The target was the KilA/APSES-type HTH DNA-binding domain-containing protein from Aeromonas, or possibly one domain of it.

Target sequence: MKQVESISLHFMGNTVTVNQKDGLFCLNDLHRAYTGGMSRKQKPHDWCKGILNGEKSRHYNLITFKGKHGGTYANEQGVYAYASWLDDDFHNAVLRTFSSAARGDAEGAVKIAQSSVTLTWRETLREGNKAFCHAIYTAQKEGNVKGNLNHVMANIQSLVCKAVTGLDGTAFKNRYGMSARDFLVSQDDGKRLGVMARIEGKVEALLDAGMDYMMIKAALAKDVMKAIESWRYDDFTASNG

Starting binder sequence: MDLLNAMPYIIVMAAGYSDDDEMLPLLRRLASTWRRYRETGSDRYARELRRILAEIMEKLPPEVREALEEVLREARR

The two are predicted to dock like this:
Amino acid sequence: MKQVESISLHFMGNTVTVNQKDGLFCLNDLHRAYTGGMSRKQKPHDWCKGILNGEKSRHYNLITFKGKHGGTYANEQGVYAYASWLDDDFHNAVLRTFSSAARGDAEGAVKIAQSSVTLTWRETLREGNKAFCHAIYTAQKEGNVKGNLNHVMANIQSLVCKAVTGLDGTAFKNRYGMSARDFLVSQDDGKRLGVMARIEGKVEALLDAGMDYMMIKAALAKDVMKAIESWRYDDFTASNG
Amino acid sequence: MDLLNAMPYIIVMAAGYSDDDEMLPLLRRLASTWRRYRETGSDRYARELRRILAEIMEKLPPEVREALEEVLREARR
Repeated sequence: MKQVESISLHFMGNTVTVNQKDGLFCLNDLHRAYTGGMSRKQKPHDWCKGILNGEKSRHYNLITFKGKHGGTYANEQGVYAYASWLDDDFHNAVLRTFSSAARGDAEGAVKIAQSSVTLTWRETLREGNKAFCHAIYTAQKEGNVKGNLNHVMANIQSLVCKAVTGLDGTAFKNRYGMSARDFLVSQDDGKRLGVMARIEGKVEALLDAGMDYMMIKAALAKDVMKAIESWRYDDFTASNG
Repeated sequence: MDLLNAMPYIIVMAAGYSDDDEMLPLLRRLASTWRRYRETGSDRYARELRRILAEIMEKLPPEVREALEEVLREARR
């Protein structure tokens, strides 16, 4: 199946769908989302003019395509460079990430970088969740996982919850009063939202391969152990202010 | 036949030891190719499965790789 892939970014409170072609990302999609389509200033072309006089542009794999999905495309480094040129808050986050790493604070650097990517993971998680739910539906219809659809959906989602949080779905709702997804969104926890997306993608693949509930559970065992070791929301009511 | 019996366990093991963001696309392709092989029985998909597994194996810890290589040796006929 031939198609232009998409990745979603959340940038300055807005959700951005960015076309991807051959591993490159459309900068014009980012500009359109950032400006709401209302401004001709700060276009990718303007940025490129500023950097093409130096050798810096070769690090970004800048390519212009014409047609329906036309625009200026760049590699991931180019996306971050253009986003930094567009938005001072994002630029500062990139600088703080580097500063933390340079001081030997690897954990701090990772937290800053993952918080900046969190917005993309939220949108990616939402799109992946649609595919994930469809995979559960398909597996149930094919008889690969037993039970009615509501029970299969709840059981598989409980496995994901446990692999992300260390608590099954029921225990999590009892403790926090909401689903793991809703909780992590409410806490702006991009790192764990990214983990959830990865776990849902893994489960989707296992469902597509025809695995049953017990095989999926076995495949997530190490993820559950990591979640138990890393979960840090011991007292939610104190932080809900 | 042995490939049919071994592949579910190989997929589960690969999924259980894959923390790499590059691993997930390979796992998805392995799962999709396995589905097509189950549906068709085509030797083309069996060969593709082996190619995808080779890429996955390079990303796994050595002891996991060796365990999977033993399973694969048992599966080849």

All structures and outcomes here were computed predictions, untested by experiment.

## Candidate 1: Val12 and Arg38

The binder received isoleucine in place of Val12, which rested on target Met215 and Ala219, and lysine in place of Arg38, which hydrogen-bonded to the backbone of target Ala209. The model expected binding to fall below that of the reference, the best design so far and here the starting binder. Both new residues kept those contacts, and others appeared nearby, leaving the loss unexplained.

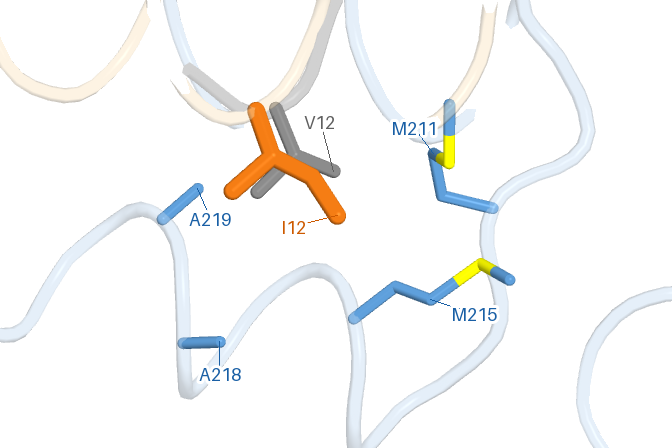
Isoleucine in place of Val12 near target Met215 and Ala219, with the old side chain gray, the new one orange and target residues blue. The close-ups each come from a single predicted structure, whose polar contacts are dashed; the description keeps to bonds found in a majority of the models.

## Candidate 2: Val12 and Asp19

Phenylalanine went in place of Val12 in the first helix, and glutamate in place of Asp19, a loop residue salt-bridged to target Lys226. Following these substitutions, predicted binding was far weaker. The model could not place the binder reliably, perhaps because the ring crowded valine's small hydrophobic site.

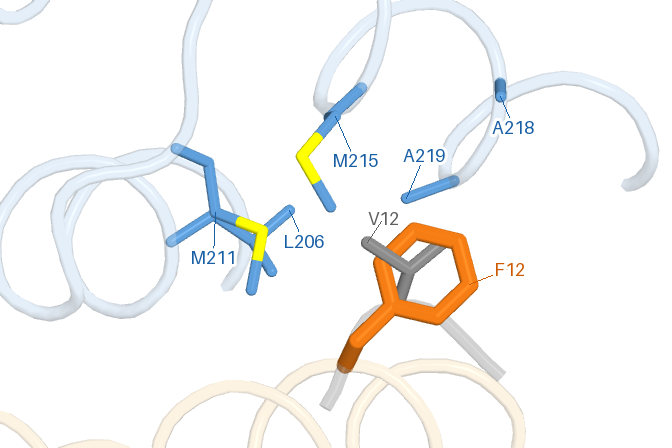
Phenylalanine in place of Val12, near target Leu206, Met215 and Ala219.

## Candidate 3: Pro8 and Val12

This candidate had valine in place of Pro8, which touched target Met211, and tyrosine in place of Val12, beside target Met215 and Ala219. I read the prediction as a large loss for binding. No dependable complex emerged, again suggesting limited room at position 12, though Val8 may have contributed.

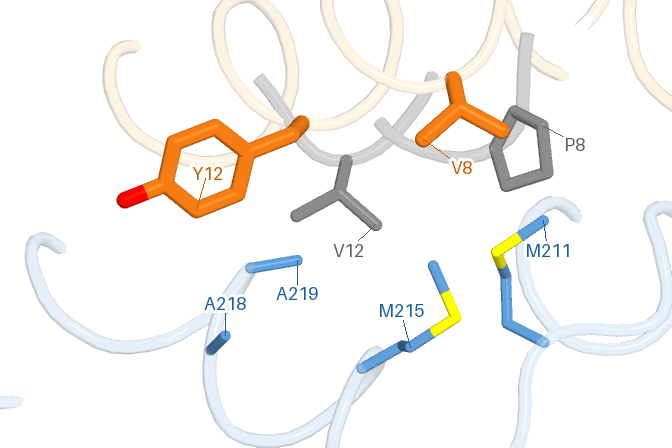
Tyrosine in place of Val12 and valine in place of Pro8, overlaid on the earlier pose near target Met211, Met215 and Ala219.

## Candidate 4: Asp21 and Leu24

Threonine went in place of Asp21, which grazed target Arg198, and proline in place of Leu24, which lay against target Gly201 and Lys202. In the simulation, the pair appeared to compromise binding severely. The binder's position became uncertain; proline, lacking a backbone amide hydrogen, may have distorted the second helix.

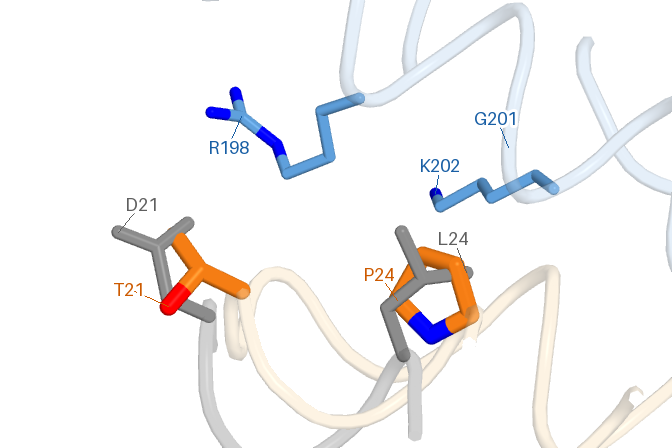
Proline in place of Leu24 and threonine in place of Asp21, near target Arg198, Gly201 and Lys202.

## Candidate 5: Pro8 and Arg35

Tryptophan went in place of Pro8, beside target Met211, and lysine in place of Arg35, which formed salt bridges with target Glu142 and Asp208. With both included, the binder was predicted to underperform the reference badly. It found no convincing placement. Lysine kept the charge but possibly could not bridge both acids, and tryptophan may have been too bulky.

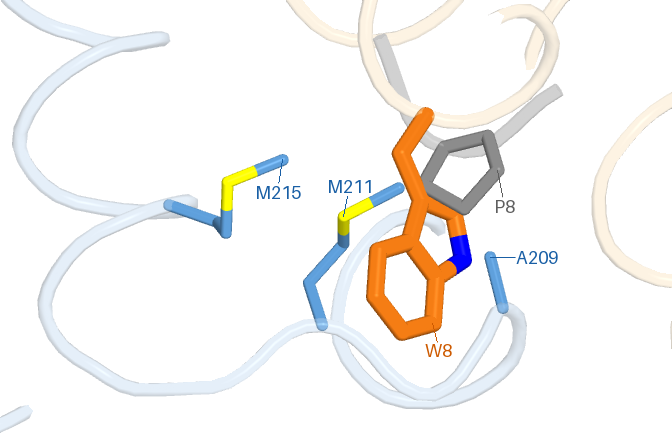
Tryptophan in place of Pro8, near target Ala209, Met211 and Met215.

## Candidate 6: Leu24 and Ala31

The second helix took methionine in place of Leu24, over target Gly201 and Lys202, and valine in place of Ala31, against target Ala205 and Ala209. Binding was expected to decrease sharply relative to the reference. The docking was unreliable, plausibly because branched valine held apart helices that had met through small alanines.

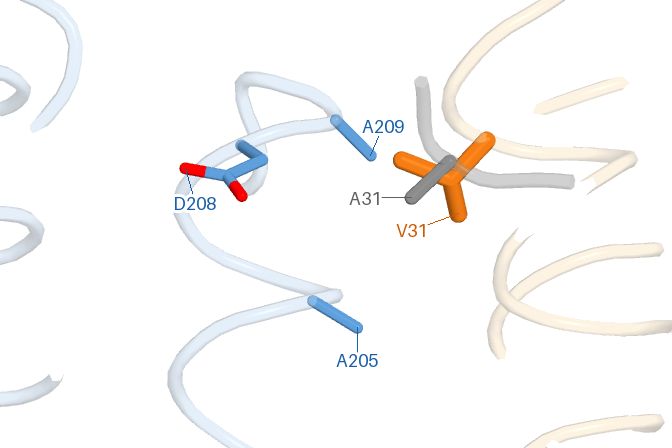
Valine in place of Ala31, near target Ala205, Asp208 and Ala209.

## Candidate 7: Ala15 and Arg28

Glutamate went in place of Ala15, which nestled against target Leu206 and Lys202 and hydrogen-bonded to the latter through its backbone. Glutamine went in place of Arg28, which skimmed target Gly201, Glu204 and Ala205. The model expected binding to fall steeply. It offered no trustworthy arrangement, perhaps because a charge was forced into a tight, largely nonpolar spot.

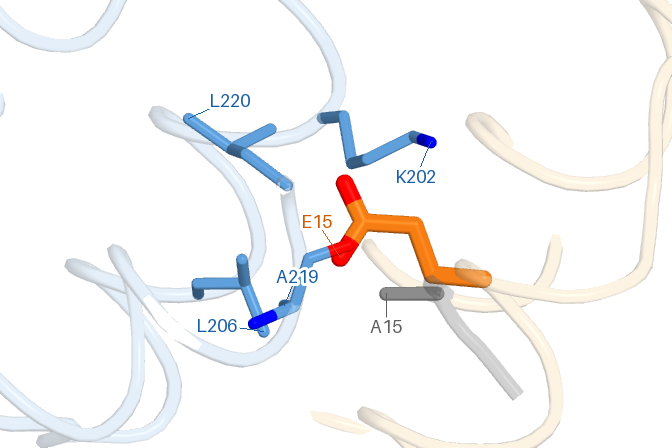
Glutamate in place of Ala15, overlaid on the earlier pose near target Lys202, Leu206 and Ala219.

## Candidate 8: Ser18 and Arg28

Alanine went in place of Ser18, a loop residue brushing target Arg198 and Lys202, and lysine in place of Arg28, only loosely in contact around target Gly201. Following these substitutions, the modelled binder bound more strongly and became the reference. Ala18 settled against target Lys202 and Lys28 against target Gly201. Binder Asp19 gained a salt bridge to target Lys202, although Ala15 lost its packing there. The smaller side chains may have allowed closer seating.

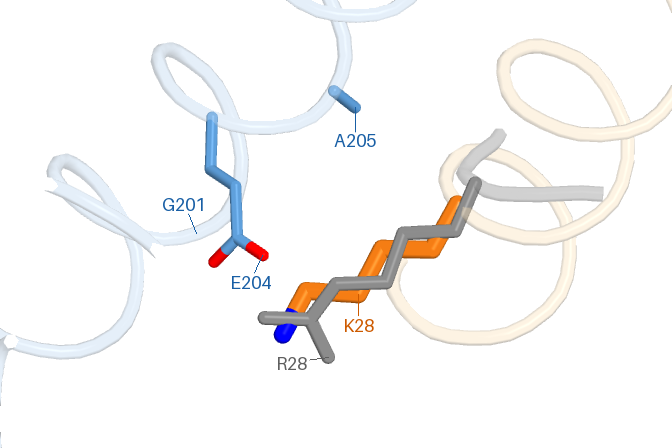
Lysine in place of Arg28, near target Gly201, Glu204 and Ala205.

## Candidate 9: Ala15 and Lys28

Aspartate went in place of Ala15, beside target Lys202 and Leu206, and histidine in place of Lys28, which rested on target Gly201. I took this prediction as a heavy loss for binding. No binding mode was credible. As with glutamate, an acid seemed ill-suited to position 15 despite the neighboring lysine, though neither was tested alone.

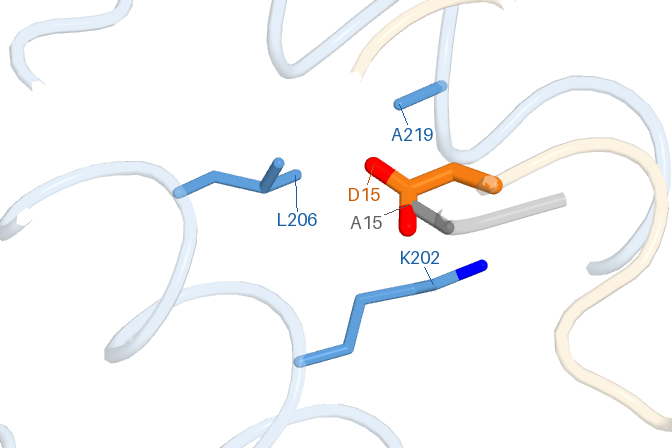
Aspartate in place of Ala15, near target Lys202, Leu206 and Ala219.

## Candidate 10: Pro8 and Trp34

Arginine went in place of Pro8, next to target Met211, and tyrosine in place of Trp34, which covered target Ala209 and hydrogen-bonded to its backbone. According to the model, the pair appeared to boost binding, making this the reference. Arg8 reached both target Met211 and Met215, while Tyr34 kept the packing without the hydrogen bond. Arginine's long, flexible stem may have suited the methionines, but the credit could not be divided.

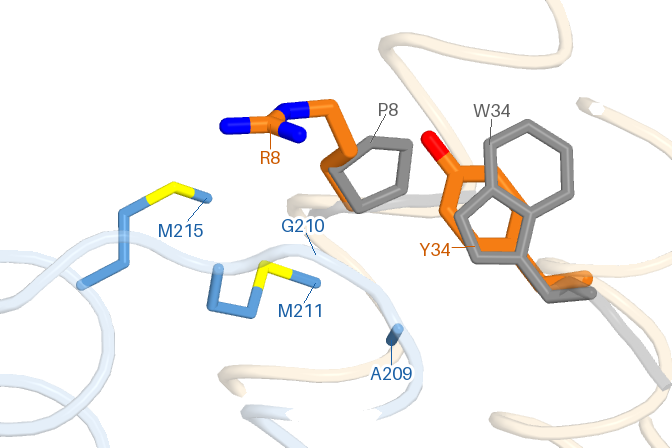
Arginine in place of Pro8 and tyrosine in place of Trp34, near target Ala209, Met211 and Met215.

## Candidate 11: Ile11 and Arg38

Proline went in place of Ile11, which touched target Met211, and tyrosine in place of Arg38, the hydrogen-bond donor to target Ala209. With these included, the binder was predicted to trail the reference by far. The complex was poorly defined. Proline may have kinked the first helix, or tyrosine may have missed the backbone contact.

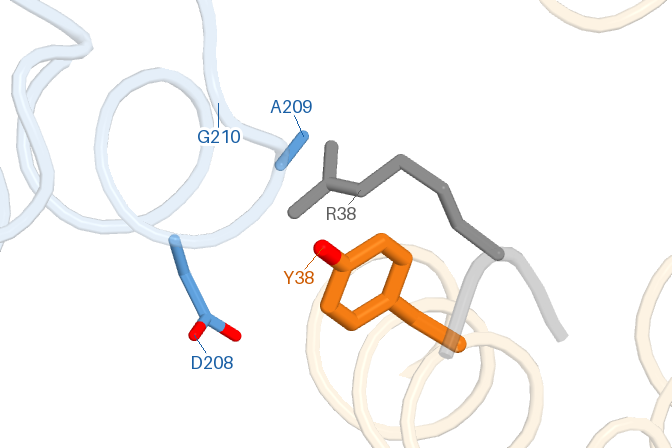
Tyrosine in place of Arg38, overlaid on the earlier pose near target Asp208, Ala209 and Gly210.

## Candidate 12: Leu27 and Arg35

Phenylalanine went in place of Leu27, which lay on target Lys202 and Ala205, and tryptophan in place of Arg35, the partner of target Glu142 and Asp208. Binding was expected to decrease greatly. Phe27 shifted to target Ala205 and Leu206, while Trp35 only grazed the two acids. Losing both salt bridges was a likely cause.

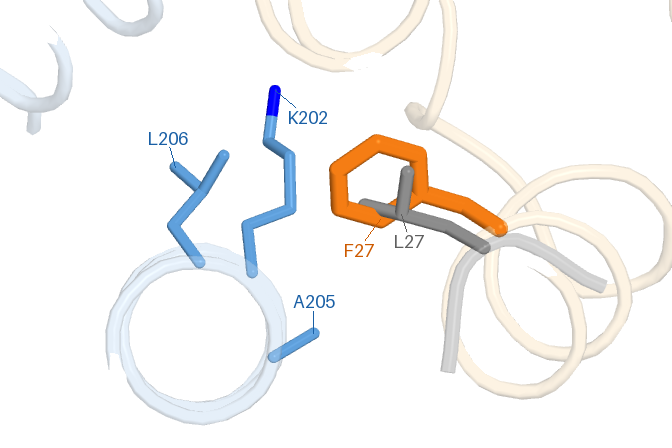
Phenylalanine in place of Leu27, near target Lys202, Ala205 and Leu206.

## Candidate 13: Arg8 and Gly16

Methionine went in place of Arg8, over target Met211 and Met215, and alanine in place of Gly16, whose backbone hydrogen-bonded to target Lys222. The model expected binding to hold, and the reference stayed. Met8 kept both contacts, suggesting that reach mattered more than charge. Ala16 lost the hydrogen bond and touched the target only lightly.

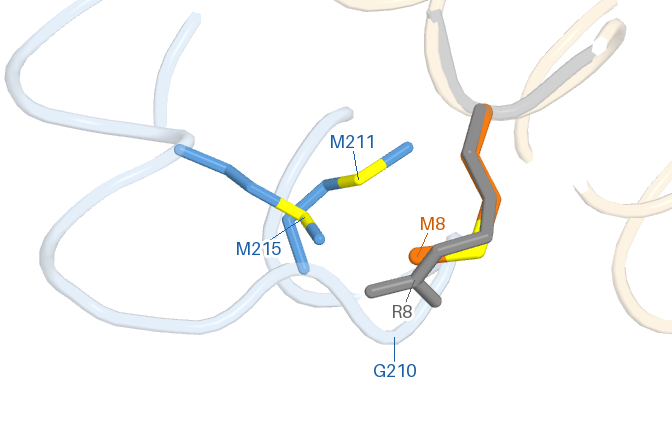
Methionine in place of Arg8, near target Gly210, Met211 and Met215.

## Candidate 14: Gly16 and Glu63

Alanine again went in place of Gly16, by target Lys222, now with glycine in place of Glu63, a fourth-helix residue without lasting target contact. Following these substitutions, predicted binding was stronger, and this became the reference. Ala16 merely brushed target Lys202, Ala219 and Lys222, and Gly63 stayed clear, so contacts did not explain the gain. Alanine may have steadied the first helix, though it brought no net benefit alongside Met8.

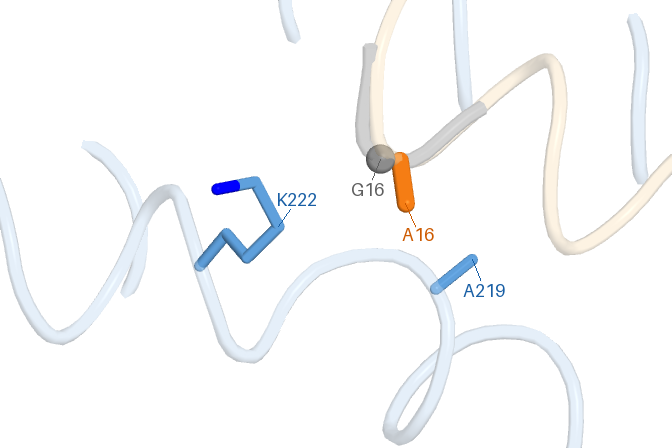
Alanine in place of Gly16, near target Ala219 and Lys222.

## Candidate 15: Glu39 and Ser42

Alanine went in place of Glu39 and glutamate in place of Ser42, neither of which consistently touched the target. I saw the prediction as a non-event for binding, and the reference stood. Both new residues also remained outside the interface, probably explaining the indifference.

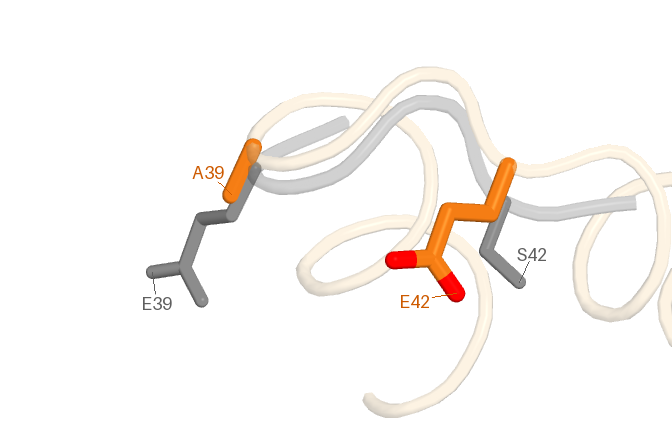
Alanine in place of Glu39 and glutamate in place of Ser42, with no target residue close enough to draw.

## Candidate 16: Val12 and Met23

Isoleucine went in place of Val12, which now contacted target Met211, Met215 and Ala219, and glycine in place of Met23, which had no steady target partner. In the simulation, the pair appeared to compromise binding, so it was dropped. Ile12 added a contact with target Ala218, and Gly23 made none. Even one extra carbon may have been too much at position 12, or glycine may have loosened the second helix.

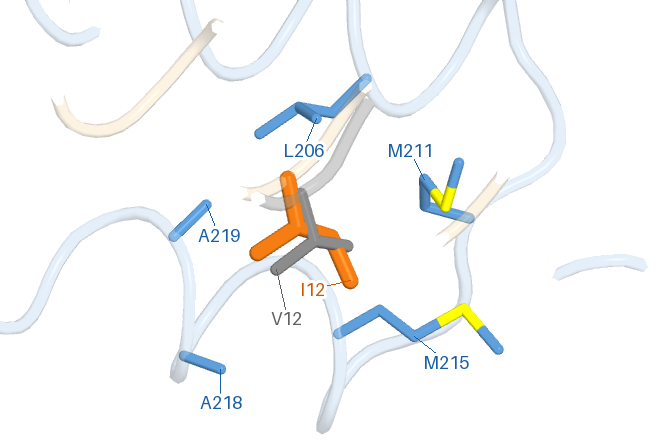
Isoleucine in place of Val12, near target Met211, Met215, Ala218 and Ala219.

Candidate 14 was the best design overall, carrying Arg8, Ala16, Ala18, Lys28, Tyr34 and Gly63. It was predicted to bind far better than the starting binder, with a confidently modelled interface.

Final binder sequence: MDLLNAMRYIIVMAAAYADDDEMLPLLKRLASTYRRYRETGSDRYARELRRILAEIMEKLPPGVREALEEVLREARR

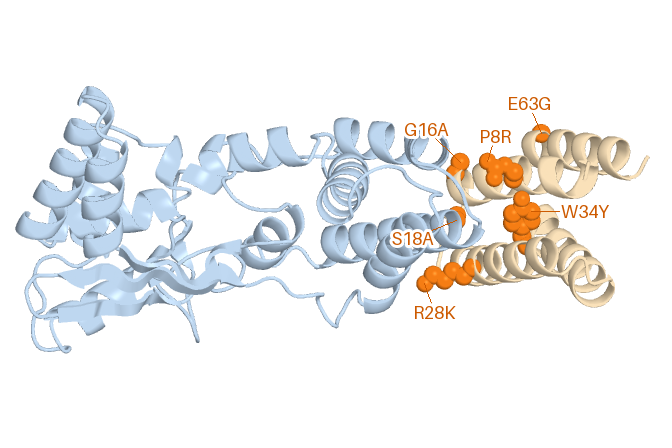
The whole final complex, with the target pale blue, the binder pale orange and side chains that differ from the start as orange spheres.

The predictions favored two binder helices fitted closely against the target's surface from Gly201 to Lys226. The target's Met211, Met215 and Ala219 suited a long, flexible side chain at binder position 8, with Ile11 and Val12 alongside. The target helix bearing Gly201, Lys202, Ala205, Leu206 and Ala209 suited small alanines at binder positions 15, 18 and 31, leucines at 24 and 27, lysine at 28 and an aromatic ring at 34. Around this core, binder Arg35 paired with target Glu142 and Asp208, binder Asp19 with target Lys202 and Lys226, and binder Arg38 with the backbone of target Ala209.

Because substitutions always came in pairs, individual blame remained an inference. Still, the predictions argued against anything larger than valine at position 12, acids at 15, added bulk at 31, prolines at 11 or 24, and replacing Arg35.